Interviewer: The target is a bacterial anticodon-binding domain-containing protein: MSGLLDFLLEHYAGKFPVWLAPQQVAVLPISDRFAPYAGEVALKLKQNRVRVQVDERNEKIGKKIREAEMMRIPYMLGVGEKEMHENMLSVRRQGRGDAGILPVADFLKNIVAEISERKSVE

The starting binder is a nanobody, numbered sequentially along its chain: EVQLVESGGGLVQPGGSLRLSCAASGGTATVDNMGWFRQAPGKEREFVAAINTNVGTRAYADSVKGRFTISADNSKNTAYLQMNSLKPEDTAVYYCAKREDFQFTDWGQGTLVTVSS

Computed backbone of the complex, before any changes:
Amino acid sequence: MSGLLDFLLEHYAGKFPVWLAPQQVAVLPISDRFAPYAGEVALKLKQNRVRVQVDERNEKIGKKIREAEMMRIPYMLGVGEKEMHENMLSVRRQGRGDAGILPVADFLKNIVAEISERKSVE
Amino acid sequence: EVQLVESGGGLVQPGGSLRLSCAASGGTATVDNMGWFRQAPGKEREFVAAINTNVGTRAYADSVKGRFTISADNSKNTAYLQMNSLKPEDTAVYYCAKREDFQFTDWGQGTLVTVSS
């Protein structure tokens, strides 16, 4: 399997299409206060077979974002005060940057569709 | 250093409309990733709307959805909030802010909107 992973990394230049990524989503709470909300988001994603992790470390959000990008995770979801109160997610897409703020339901619909259609990275 | 200046606030009757403007200047001033917040007396500042013109997304708080529209004009370095069907509950100081790294980091001084008969 390491040879296959190496081939895929070369073919995609380290930017996995979402359906192939070992971790598809990283949920990044802006502070520890938002970890429960991050967990709720992660649970909804896992229930829809999305491979997700939550970065609950006591680190600055900028460092969490940089490290998720270094791990080539296709989607990063920032969650803070407004996200929690409005049931939304701040979205960052690998290679594209800030993708705006979306309701949780809309992001879930979009990523499930992207995975099921096996969309390639251009 | 980015500076943001809100304008367009005032007194309006319930059911009326106002258009707020947020002019950006200085630094690397762009309006491609902006938001509006409001703060009523004695309450915490709350999210109203956000726009990202690079990807064409807009987000709204549930309390304003369908009544408020956020937009931006990069050629004028100005973001806007069109507020229709205004209610007394919309009375607040409205702030625009510029967003980076999932956070709003640069804020304007605010413009007062009063909705009262």

What is the site like?

Designer: It centers on target strands carrying Met76, Ser90, Arg92 and Asp98 through Pro103, with Ile61, Ile65, Lys82 and Glu86 on helices. All structures and binding outcomes here come from modeling, not measurement. Each design is compared with the reference, the best so far.

Interviewer: What does Asn33→Arg do in the binder's CDR1?

Designer: It is predicted to bind far more weakly. Asn33 hydrogen-bonds to target Asp98. Arginine could pair with that acid but may be too long, and no reliable complex emerges.

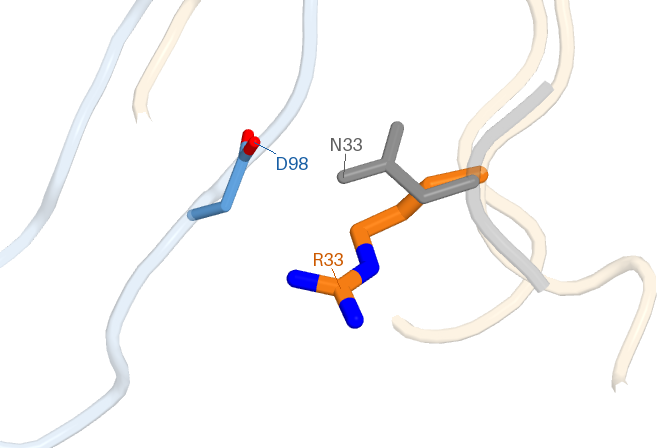
Asn33→Arg beside target Asp98, with the old side chain gray, the new one orange and the target blue. Throughout, dashed lines are the polar contacts of just the one model drawn; the text counts only contacts that most of the models share.

Interviewer: And Asp101→Leu with Phe102→Val, in CDR3?

Designer: Predicted binding is sharply reduced, and the binder's placement is uncertain. Asp101 rests against target Ile65, while Phe102 fills a largely hydrophobic pocket including target Ile61, Ile65, Met76 and Val91. Valine probably underfills it, though either substitution could be responsible.

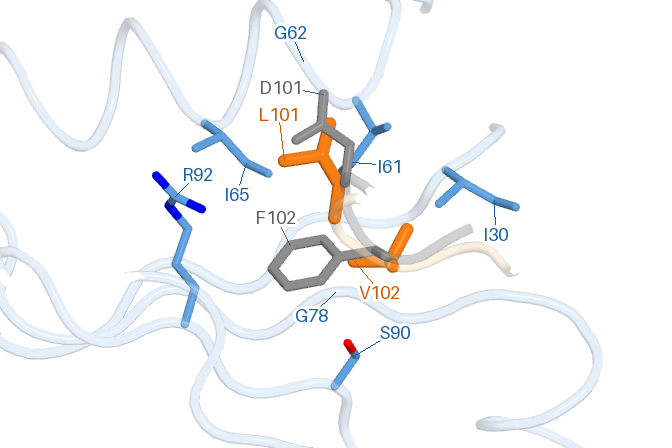
Asp101→Leu and Phe102→Val with target Ile61, Ile65 and Arg92.

Interviewer: What about Phe102→Ile with Phe104→Lys?

Designer: The predicted effect is strongly negative, with no dependable binding mode. Isoleucine lacks the ring's broad surface. Phe104 lies against target Lys82, so a lysine there may also be repelled.

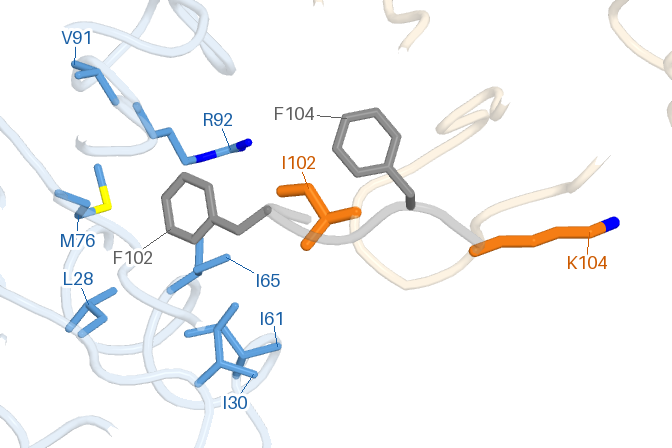
The Phe102→Ile, Phe104→Lys variant overlaid on the reference pose, with target Ile61, Ile65 and Met76.

Interviewer: How does Asp32→Val in CDR1 fare with Gln103→Glu in CDR3?

Designer: This design is predicted to bind more tightly and becomes the reference. Position 32 makes no lasting contact before or after. Glu103 keeps glutamine's contact with target Ile61 but loses target Ile30, so the contacts don't explain the gain.

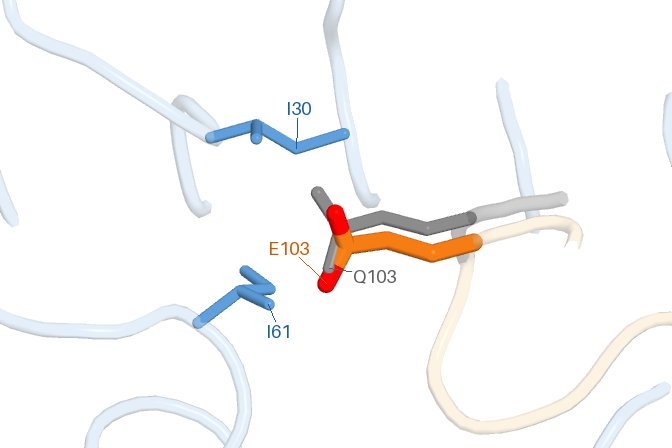
Gln103→Glu near target Ile30 and Ile61.

Interviewer: What happens with Ala50→Arg in CDR2?

Designer: It is predicted to impair binding severely. Arginine presses on target Ile101, which alanine only grazes, and binder Asp101 gains a salt bridge to target Arg66. But framework Phe47 loses target Lys82 and Met88, and binder Ala59 loses target Ile101. The extra bulk seems to displace the binder.

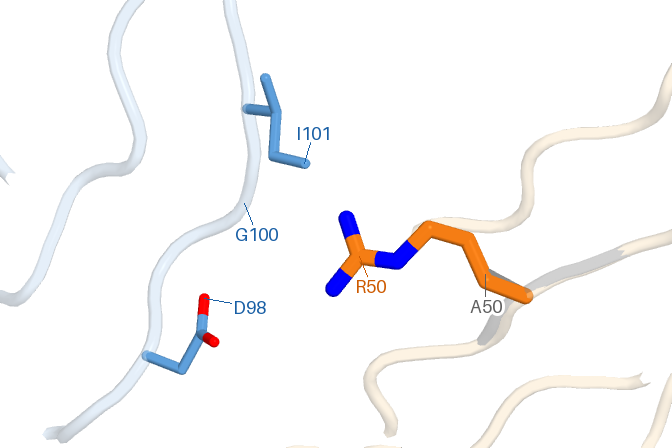
Ala50→Arg near target Asp98, Gly100 and Ile101, with the old binder overlaid on the new pose.

Interviewer: And Asn52→Arg in CDR2, with Phe102→Leu?

Designer: Predicted binding falls steeply, leaving no trustworthy pose. Asn52 hydrogen-bonds to the backbone of target Asp98, a close approach that may not suit arginine. Leucine also replaces the pocket's flat ring, so the two effects can't be separated.

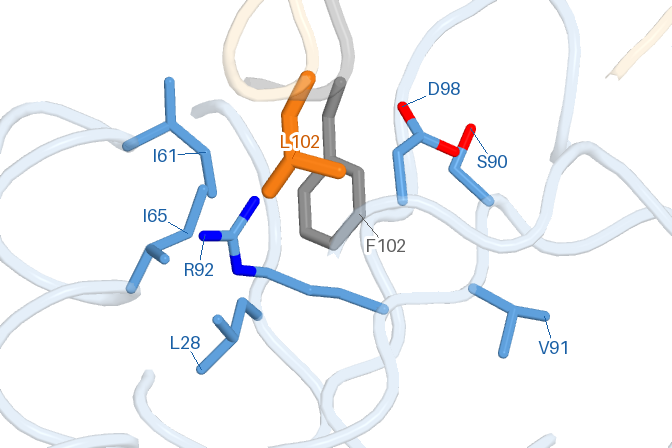
Phe102→Leu overlaid on the reference pose, with target Ile61, Ile65 and Val91.

Interviewer: What does Asp101→Val do alone?

Designer: The design is predicted to bind much more weakly, with no clear placement. Valine looks a natural partner for target Ile65, but aspartate may shape the loop or complement nearby target Arg92. Losing it could also account for the outcome of the earlier Asp101→Leu pair.

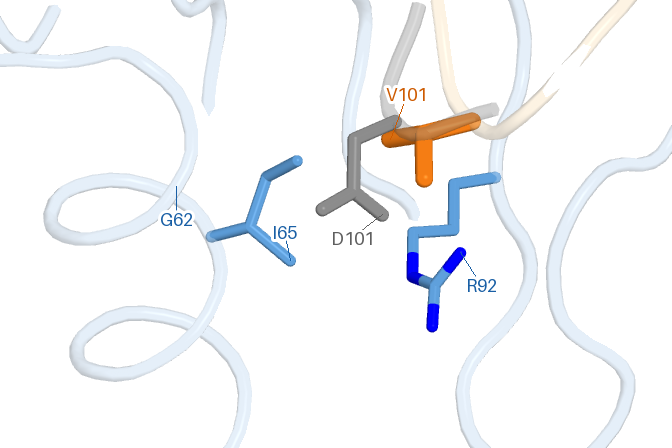
Asp101→Val with target Gly62, Ile65 and Arg92.

Interviewer: What about Asn52→Phe with Phe102→Val?

Designer: The predicted effect is heavily negative, and the complex is again uncertain. Phenylalanine cannot make Asn52's hydrogen bond to the target backbone, and valine offers the pocket less surface. Either could matter.

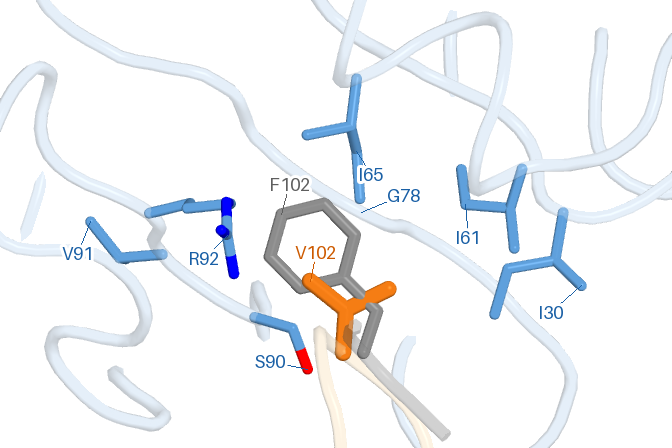
Phe102→Val among target Ile61, Ile65 and Val91.

Interviewer: And Arg99→Trp with Glu103→His, in CDR3?

Designer: Predicted binding is greatly reduced, without a credible pose. Arg99 hydrogen-bonds to target Ser90 and forms a salt bridge with target Asp98; a rigid indole may fit poorly there. Histidine meanwhile replaces the acid beside target Ile61, with an unknown share of the effect.

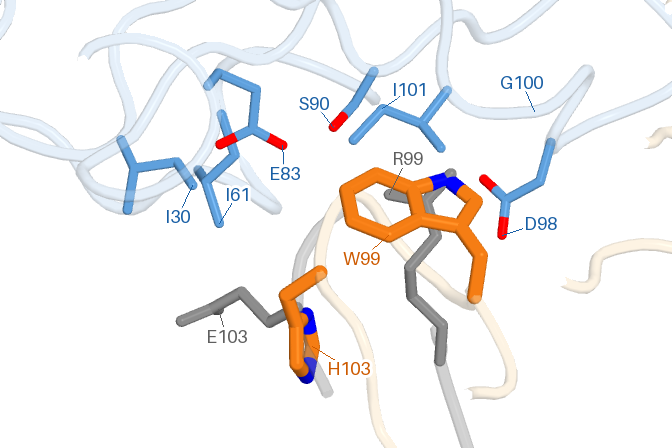
Arg99→Trp and Glu103→His with target Ile61, Ser90 and Asp98.

Interviewer: How about Arg99→Tyr with Phe102→Leu?

Designer: That pair is predicted to impair binding greatly, and its pose is unresolved. Tyrosine may be too stiff to reach target Ser90 as arginine does, but the pocket's phenylalanine is gone too.

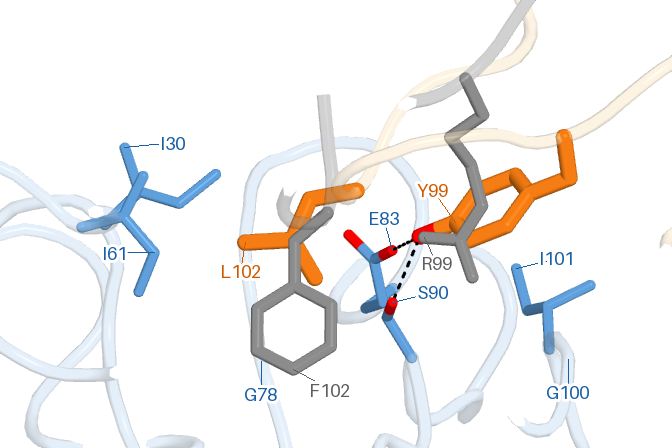
Arg99→Tyr and Phe102→Leu with target Ile61, Ser90 and Ile101.

Interviewer: What do Asn52→Thr and Thr57→Trp do in CDR2?

Designer: The design is predicted to bind far more weakly. Thr52 touches target Ala99 and Gly100, and Trp57 spreads over target Val91 through to Leu102. However, both old hydrogen bonds to the target backbone, at Asp98 and Ala99, disappear, as does binder Asn33's bond to Asp98. Added packing apparently cannot replace them.

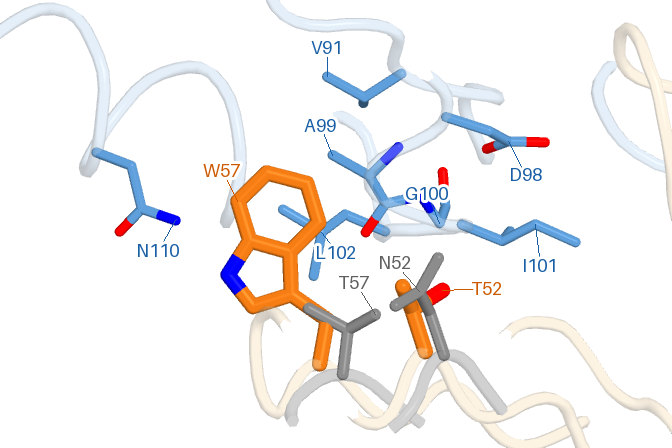
Asn52→Thr and Thr57→Trp along target Val91, Asp98, Ala99 and Leu102.

Interviewer: And Thr57→Asn with Arg58→Ile?

Designer: Predicted binding is improved, making this the reference. Asn57 keeps threonine's bond to the target Ala99 backbone and its contact with target Leu102. Ile58 brushes target Ile101, Leu102 and Pro103, where arginine brushes only the first. CDR3 gains two backbone hydrogen bonds to target Asp98 while losing some contact with target Ile61 and Ile65. Neither substitution can be credited alone.

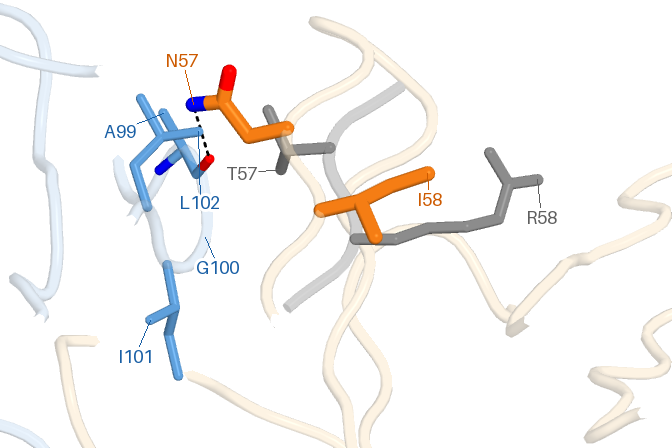
Thr57→Asn and Arg58→Ile beside target Ala99, Ile101 and Leu102.

Interviewer: What about Arg99→Gln?

Designer: It is predicted to improve binding and is carried forward. Glutamine retains target Ser90 and Ile101, and binder Asp101 regains target Ile65. The salt bridge to target Asp98 goes, along with that residue's hydrogen bonds to binder Asn33 and Phe102. But a positive charge also leaves the vicinity of target Lys82, and that relief may outweigh the losses. Unlike the rings tried here, glutamine stays slim and flexible.

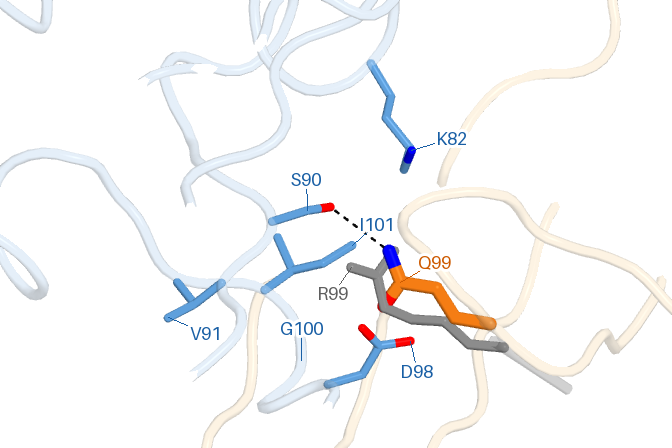
Arg99→Gln among target Lys82, Ser90, Asp98 and Ile101.

Interviewer: And Thr105→Asn in CDR3?

Designer: Predicted binding is essentially unchanged, so the reference stays. Neither side chain makes sustained contact with the target.

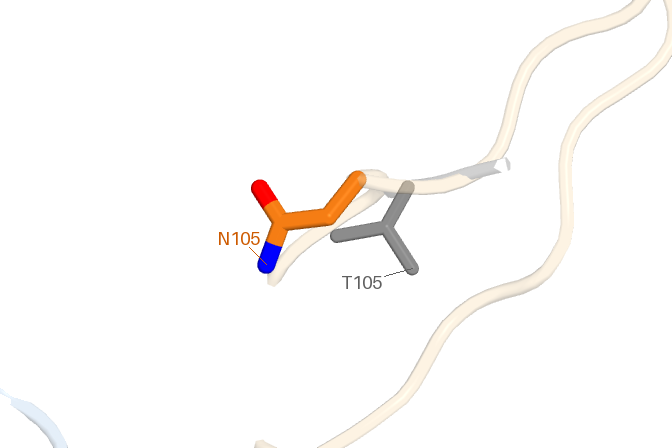
Thr105→Asn, with no target residue close enough to draw.

Interviewer: What of Thr28→Ser in CDR1 with Asn54→Asp in CDR2?

Designer: The predicted effect is about neutral, and neither is kept. Both positions stay clear of the target, which probably explains why even an added charge matters little.

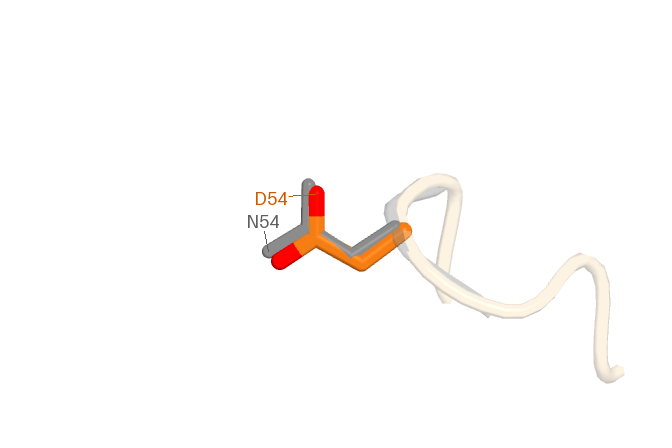
Asn54→Asp, with no target residue near enough to show.

Interviewer: How does Ala50→Pro fare?

Designer: It is predicted to bind much more weakly. Alanine now sits against target Ile101, which proline merely skims. Binder Val55 gains target Leu102, but binder Asn52 and Asn57 both lose their bonds to the target backbone. Proline may distort the strand that positions them.

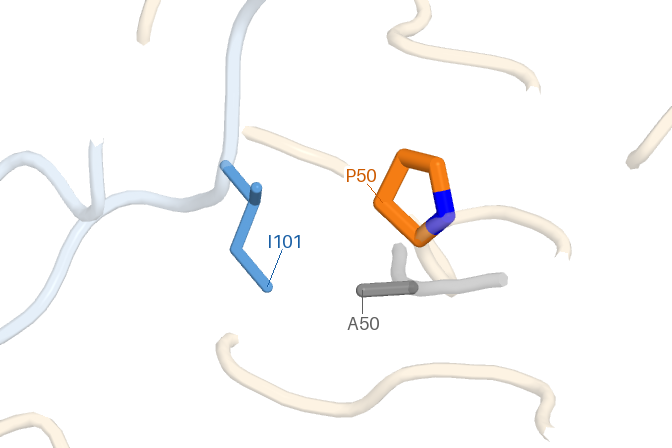
Ala50→Pro beside target Ile101.

Interviewer: And Ile58→Val with Phe104→Tyr?

Designer: Predicted binding is reduced. Val58 loses the light contacts with target Leu102 and Pro103. Tyr104 keeps target Lys82, but both it and binder Gln99 lose target Ile101. Thinner packing along that strand is a plausible cause, though the pair's effects are entangled.

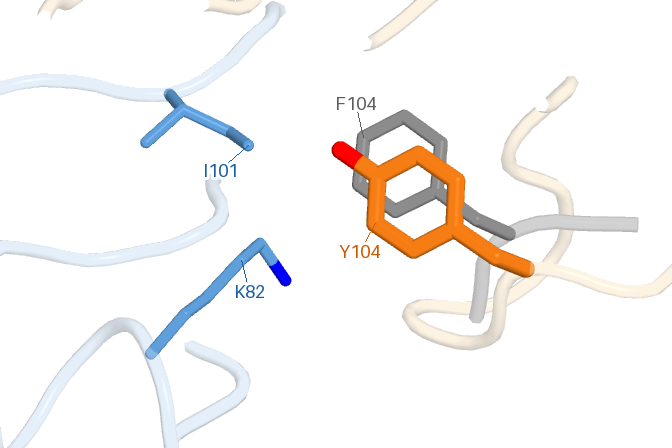
Phe104→Tyr near target Lys82 and Ile101.

Interviewer: Which design is best overall?

Designer: The one carrying Asp32→Val, Thr57→Asn, Arg58→Ile, Arg99→Gln and Gln103→Glu. It is predicted to bind far more tightly than the start, with a confidently modeled interface: EVQLVESGGGLVQPGGSLRLSCAASGGTATVVNMGWFRQAPGKEREFVAAINTNVGNIAYADSVKGRFTISADNSKNTAYLQMNSLKPEDTAVYYCAKQEDFEFTDWGQGTLVTVSS

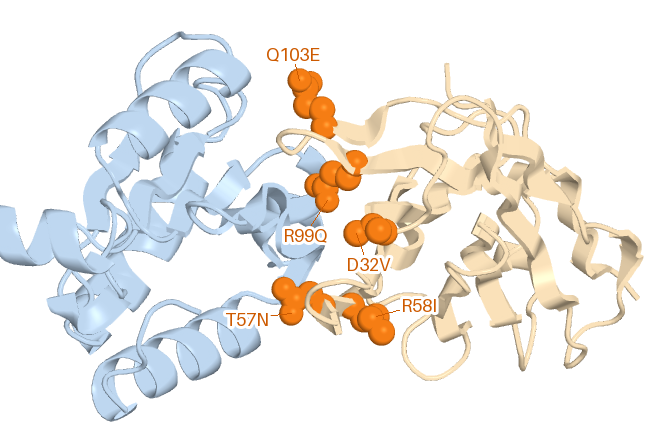
The final complex, with the target pale blue, the binder pale orange and substituted side chains as orange spheres.

Interviewer: What does this target want from a binder?

Designer: In CDR3, the predictions favor Phe102 in the hydrophobic pocket, although its smaller replacements always come with another substitution. They favor Asp101, which ends up in a salt bridge with target Arg92, and a neutral, flexible, polar side chain at 99 to reach target Ser90. Binder Phe104 and framework Phe37 and Phe47 pack against target Lys82.

In CDR2, they favor compact polar residues at 52 and 57 that hydrogen-bond to the target backbone, alanine at 50, and perhaps isoleucine at 58. They argue against bulk or proline at 50, arginine at 33, hydrophobic replacements for Asp101, and probably rings at 99 or extra packing bought at the cost of CDR2's hydrogen bonds.